User: An arginine on a helix of my target, a Nocardia NIPSNAP protein, meets both side chains and backbone of a nanobody binder.

Target: MSAAAVSAAPVHVLDRVILPAERVESWLRAWRRDYLPGAVQRGLRAPHVWRAHHDPDSVELHISWELPGIYEFYGMRGAAAADPAVARFWAETDAIAVARERQVMAVQEEAL

Starting nanobody: QLQLVESGGGLVQAGGSLRLSCTASGSTYVMGWFRQGPGKEREFVASIDVSSGGTYYADSVKGRFTISRDNAKNTLYLQMNSLKSEDTAVYYCAADEIPNYDEWFDHWGKGTRVTVSS

Backbone model:
């Protein structure tokens, strides 16, 4: 393993959350209040939230985050796994979400 | 199902050392140590990516604790040096069998108790 290659690769995290349309605003309020502050403290940075079309009754949200590298991602994940508020937030999300997933990505190529 | 068995806990004087072990019954992708002190919430201690060997530590243990793995024995270790009374806790092993990006681990051991006396 090349230490330089591993430590230099920024990581992007994408949360995809599909919610009933009528639940989106209340979910975003809970996310900002109950999840976001802790997420930033654990090292998830630069959050962006996008809305994507899905179907008339549901909304697909994409929430992106950044971390400096894959080791920081596993440290953040370890801290999150230790915090019962995090598990509670995602359990409450799973009770109403149509679907969700998280992807962890490294930069393959930077354009301009 | 994947089973995780911790061992090596006990009573130790402040400034002392202790090594914890966690044996997994099957293949693992990421393994970690957590702890829960008396009256406290569970906290992250250290983790290791089994394939790359990359490690990460909580700030409170950096320089004192070392996580490592013996692949042949399928065993995770936590070497704890310069122990302090605030390290008193039940220590838990946690693991994923496959890549898992969620903010929890699917498998947990029952824990091993560490008491650091002053």
């Amino acid at each position: 393993m090349s230490a330089a290659a591993v430590s230099a690769a920024p990581v992007h995290v994408l949360d995809r959350v599909i919610l009933p349309a009528e639940r989106v605003e209340s979910w975003l309020r809970a996310w900002r209040r109950d999840y976001l502050p802790g997420a930033v403290q654990r090292g998830l940075r630069a959050p962006h939230v996008w809305r994507a079309h899905h179907d008339p009754d549901s909304v697909e949200l994409h929430i992106s985050w950044e971390l400096p590298g894959i080791y920081e991602f596993y440290g953040m994940r370890g801290a999150a796994a230790a915090d019962p508020a995090v598990a509670r937030f995602w359990a409450e999300t799973d009770a109403i979400a149509v679907a969700r997933e998280r992807q962890v990505m490294a930069v393959q190529e930077e354009a301009l | 199902q994947l089973q995780l068995v911790e061992s090596g806990g006990g009573l130790v004087q402040a400034g002392g050392s202790l090594r914890l072990s966690c044996t997994a019954s099957g293949s693992t992708y990421v393994m970690g140590w957590f702890r829960q002190g008396p009256g406290k919430e569970r906290e992250f201690v250290a983790s290791i990516d089994v394939s790359s060997g990359g490690t990460y530590y909580a700030d409170s243990v950096k320089g004192r604790f070392t996580i490592s793995r013996d692949n042949a024995k399928n065993t995770l270790y936590l070497q704890m040096n310069s122990l302090k009374s605030e390290d008193t806790a039940v220590y838990y092993c946690a693991a994923d069998e496959i890549p898992n990006y969620d903010e929890w681990f699917d498998h947990w051991g029952k824990g091993t108790r560490v008491t650091v006396s002053s």

How should I judge mutations around it?

Model: That is target R77. Compare each design with the template, meaning the best design so far. All structures and binding effects here are computed rather than measured.

User: Binder Y101 rests against target F73, R102 and V104. Does Y101S improve binding over the template?

Model: No, predicted binding declines. No reliable pose emerges, but serine is probably too small to cover that patch.

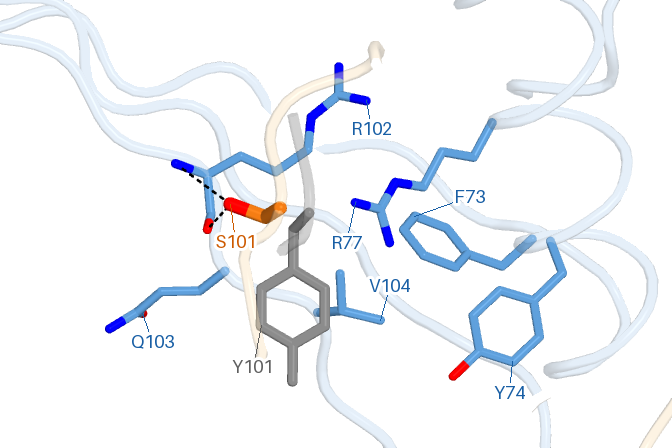
Y101S, old side chain gray and new orange, with target F73, R102 and V104 in blue. Dashes in these pictures mark polar contacts in a single prediction; the discussion ignores those that don't recur across predictions.

User: Binder G54 grazes target Y71. If I introduce G54S, does binding go down?

Model: Yes, it is predicted to drop. The binder's placement is uncertain, and the contacts don't explain why.

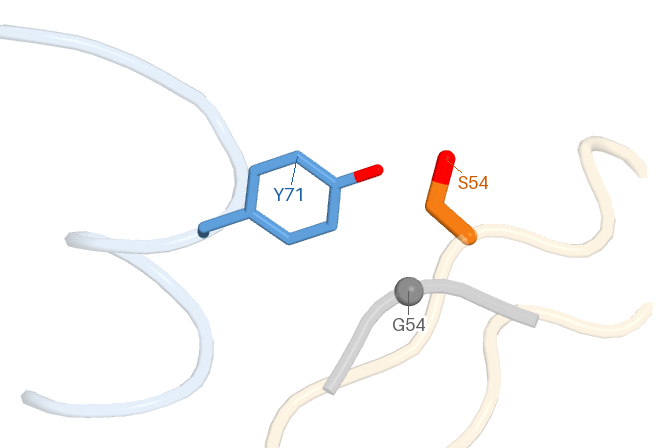
G54S with target Y71.

User: Binder N100 lies against target R77 and hydrogen-bonds to it through its backbone. Does N100W make the binder less sticky?

Model: Yes, less sticky in the model, with no settled pose. Tryptophan may crowd the arginine.

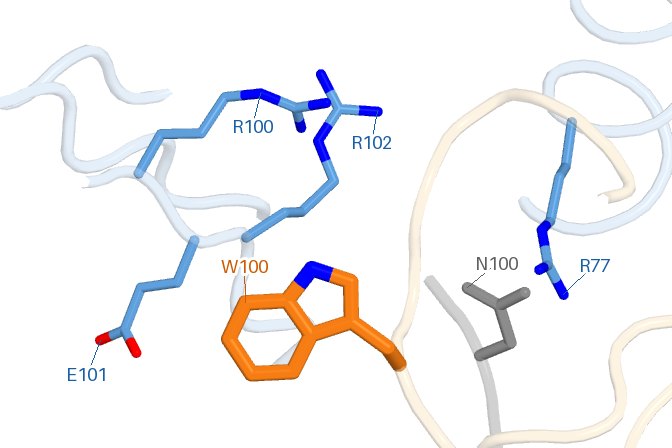
N100W with target R77, R100, E101 and R102.

User: Binder V30 touches target Y74, while binder D102 forms a backbone hydrogen bond to target R77 and a salt bridge with target R100. Would V30I plus D102P hold more firmly?

Model: No, less firmly by prediction, and the pose is unclear. Proline may distort the loop, but either mutation could be responsible.

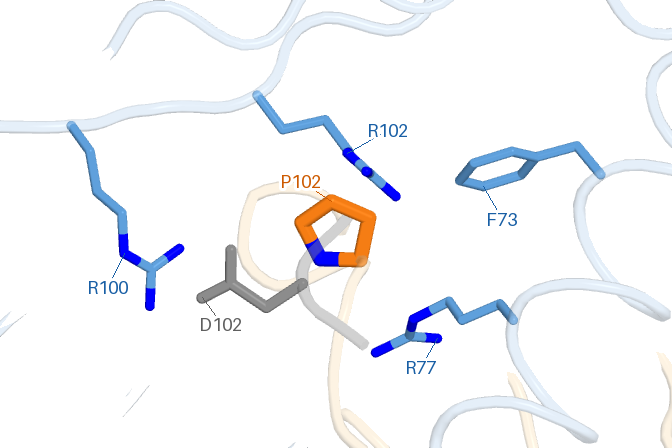
D102P, overlaid on the template's pose, with target R77 and R100.

User: Binder F105 sits on target A81. Does F105R improve binding?

Model: No, computed binding declines. There is no dependable pose, though a charge plausibly suits that nonpolar spot poorly.

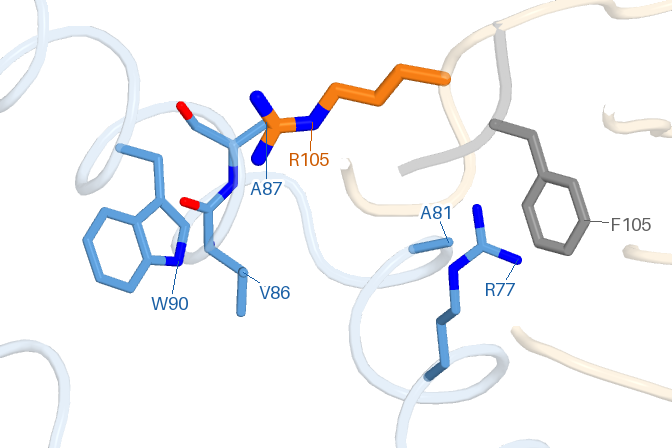
F105R, overlaid on the template's pose, with target R77 and A81.

User: Binder E103 hydrogen-bonds to target Y35 and W90, touches A80 and V86, and salt-bridges R102. Does binding fall with E103D?

Model: Yes, it is expected to fall. The pose is unresolved; aspartate keeps the charge but may be too short to reach those partners.

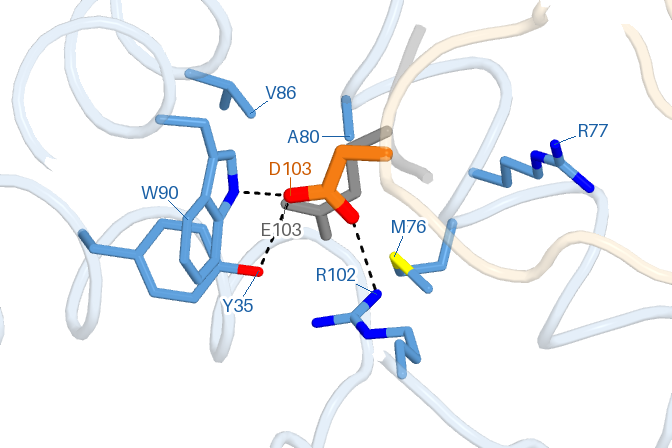
E103D with target Y35, W90 and R102.

User: Binder Y29 has no consistent target contact, while E103 has that whole network. Is a design with Y29V and E103A less sticky?

Model: Yes, it is modelled as less sticky, without a clear placement. Losing the carboxylate is the likelier cause, though neither mutation is isolated.

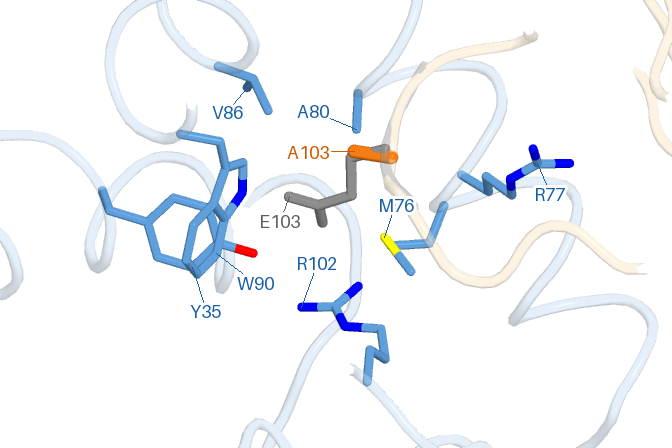
E103A, overlaid on the template's pose, with target Y35, W90 and R102.

User: Binder D49 only brushes target Y74. Would D49L give a firmer hold?

Model: Yes, a far firmer predicted hold, and this becomes the template. L49 nestles against target Y71 and Y74, and binder Y101 gains contact with target Q103. Leucine probably suits those aromatic rings better than a charge that is costly to bury.

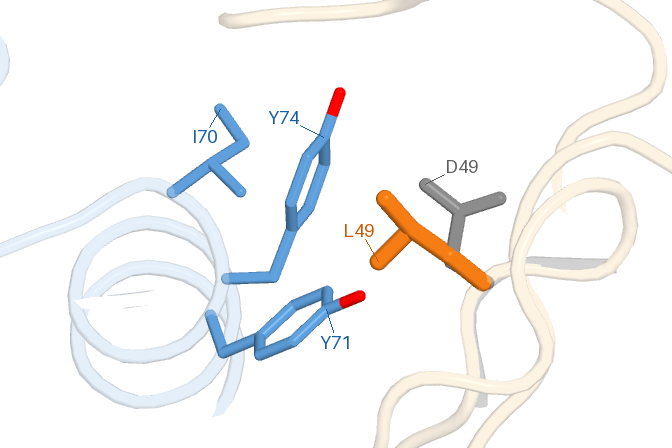
D49L with target I70, Y71 and Y74.

User: In this template, binder F105 touches target R77 and A81. Does F105D improve binding?

Model: No, predicted binding declines sharply, leaving no trustworthy pose. With either charge faring poorly, this position seems to need nonpolar packing.

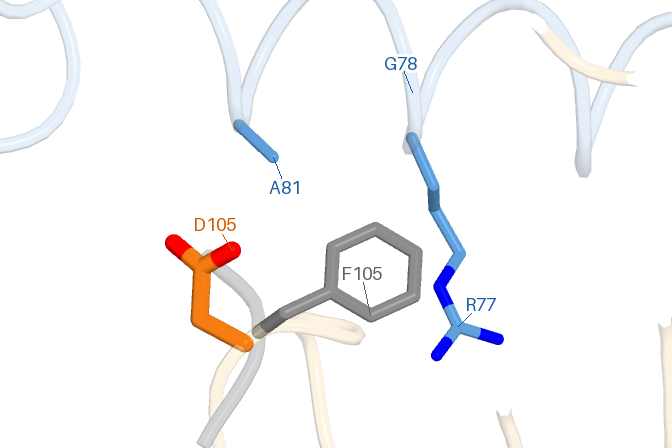
F105D with target R77, G78 and A81.

User: Binder V30 still meets target Y74. If I introduce V30F, does binding go down?

Model: Yes, modelled binding drops. F30 reaches target R77 as well as Y74, but binder F44 loses contact with target G75. The larger ring may shift how the binder sits.

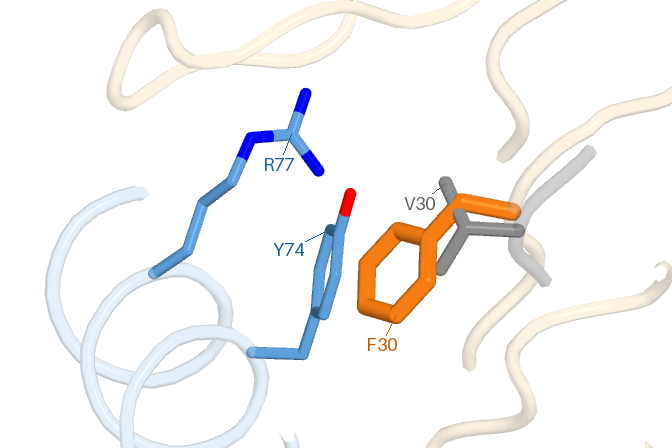
V30F with target Y74 and R77.

User: Binder W104 leans on target W90, and its backbone hydrogen-bonds to target R77. Does W104Q make the binder less sticky?

Model: No, it is predicted to be stickier, so W104Q joins the template. Q104 keeps the backbone bond and gives up the W90 contact. The ring seems dispensable, though the contacts don't explain the gain.

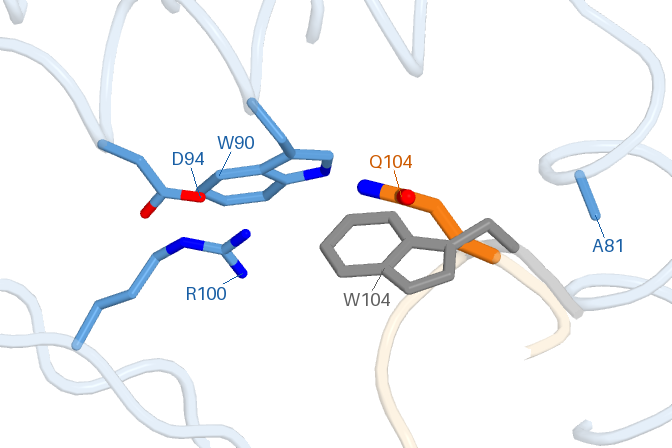
W104Q with target A81, W90, D94 and R100.

User: Binder Y56 lies on target Y71, E72 and G75, and binder D102 retains its bonds to target R77 and R100. Would Y56N with D102S hold more firmly?

Model: Yes, more firmly by prediction, and both enter the template. N56 hydrogen-bonds to the backbone of target Y71 and still touches G75. S102 keeps its backbone bond to R77 but loses the salt bridge. Binder S52 gains contact with Y71, while binder F44 leaves G75. The new hydrogen bond may help, but neither mutation can be credited alone.

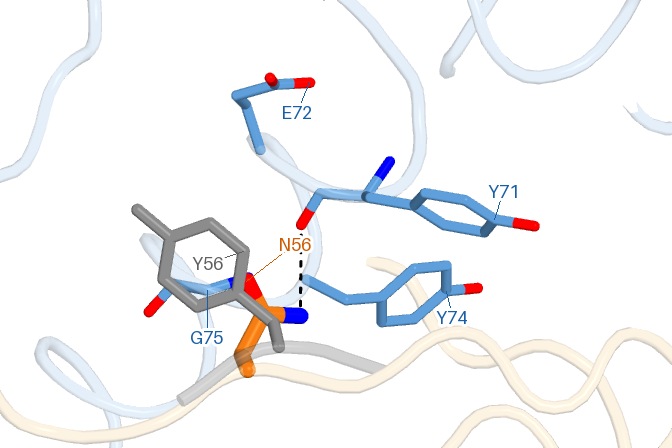
Y56N with target Y71, E72 and G75.

User: Binder N100 still lies against target R77, bonding through its backbone. Does N100Y improve on the template?

Model: No, computed binding declines steeply, and the pose is uncertain. As with tryptophan, a large ring probably fits poorly beside the arginine.

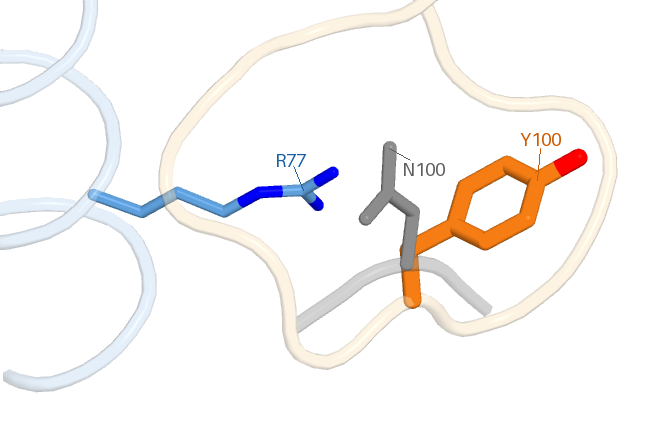
N100Y with target R77.

User: Binder Y101 now covers target F73, R102, Q103 and V104. Does binding go down with Y101D?

Model: Yes, predicted binding drops greatly. D101 keeps only target R102 and V104. Binder Y29 gains contact with target Y74, and binder E103 a backbone-to-backbone hydrogen bond with target A81, but these apparently cannot replace the ring's packing.

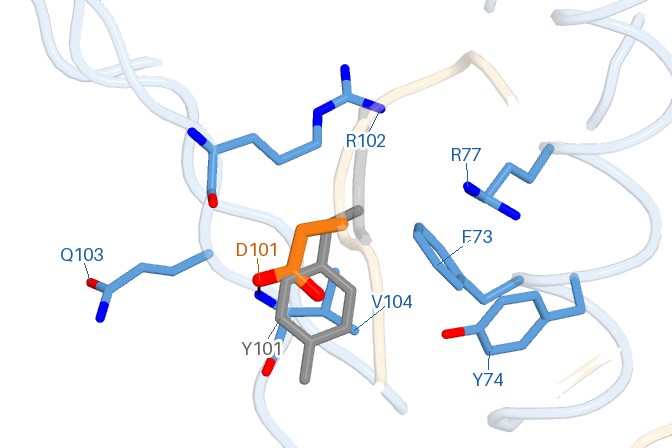
Y101D with target F73, R102, Q103 and V104.

User: With binder N100 on target R77 and binder Y101 on that same patch, does combining N100S and Y101F make it less sticky?

Model: Yes, less sticky in the model. S100 keeps the backbone bond but no longer rests against R77, while F101 touches the same residues as tyrosine. The lost packing or the missing tyrosine hydroxyl could be responsible.

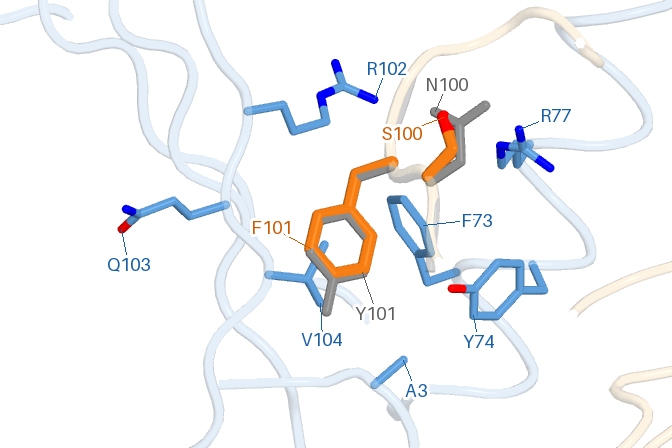
N100S and Y101F with target F73, R77, R102 and V104.

User: Binder D96 forms a salt bridge with target R77. Would D96W hold the target more firmly?

Model: No, the expected hold is far weaker, with no convincing pose. Tryptophan cannot pair with the arginine's charge as aspartate does, and its bulk may also interfere.

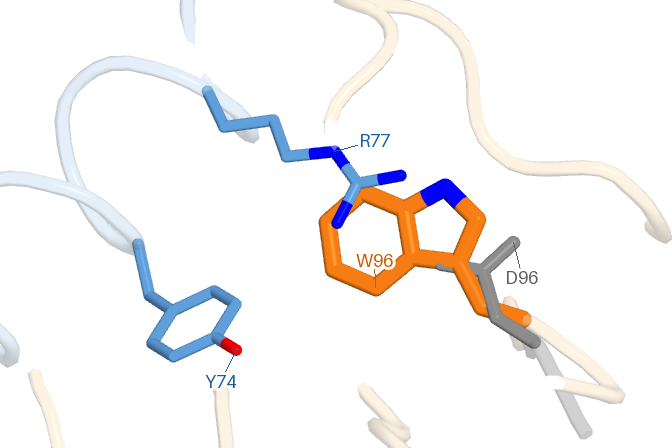
D96W with target Y74 and R77.

User: Which design ranks best overall?

Model: The one carrying D49L, Y56N, D102S and W104Q. It is predicted to bind far better than the start, with a confidently modelled interface.

Its sequence: QLQLVESGGGLVQAGGSLRLSCTASGSTYVMGWFRQGPGKEREFVASILVSSGGTNYADSVKGRFTISRDNAKNTLYLQMNSLKSEDTAVYYCAADEIPNYSEQFDHWGKGTRVTVSS

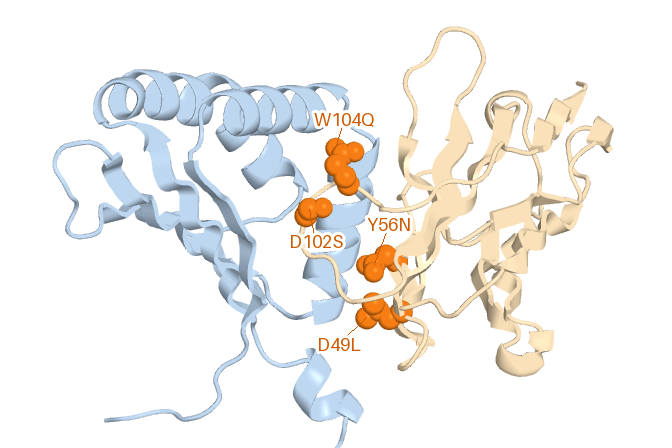
The whole final complex, target pale blue and binder pale orange, with side chains that differ from the start as orange spheres.

User: What does this target want from a binder?

Model: The predictions favor surrounding target R77 with an acid at binder position 96 and backbone hydrogen bonds from binder positions 100, 102 and 104, where asparagine, serine and glutamine serve. They favor an aromatic ring at binder 101, spanning target F73 and the nearby strand, and glutamate at binder 103, long enough to reach target Y35, W90 and R102.

Along the target's helical face, they favor nonpolar binder residues: L49 on Y71 and Y74, compact V30 on Y74, and F105 on R77 and A81. Binder S52 and N56 add hydrogen bonds to Y71, while binder F34 and F44, never varied, cover the small residues around target G78.

In the binder, the predictions argue against large rings at 30, 96 and 100, charges at 49 and 105, serine at 54, small polar residues at 101, and shortening E103.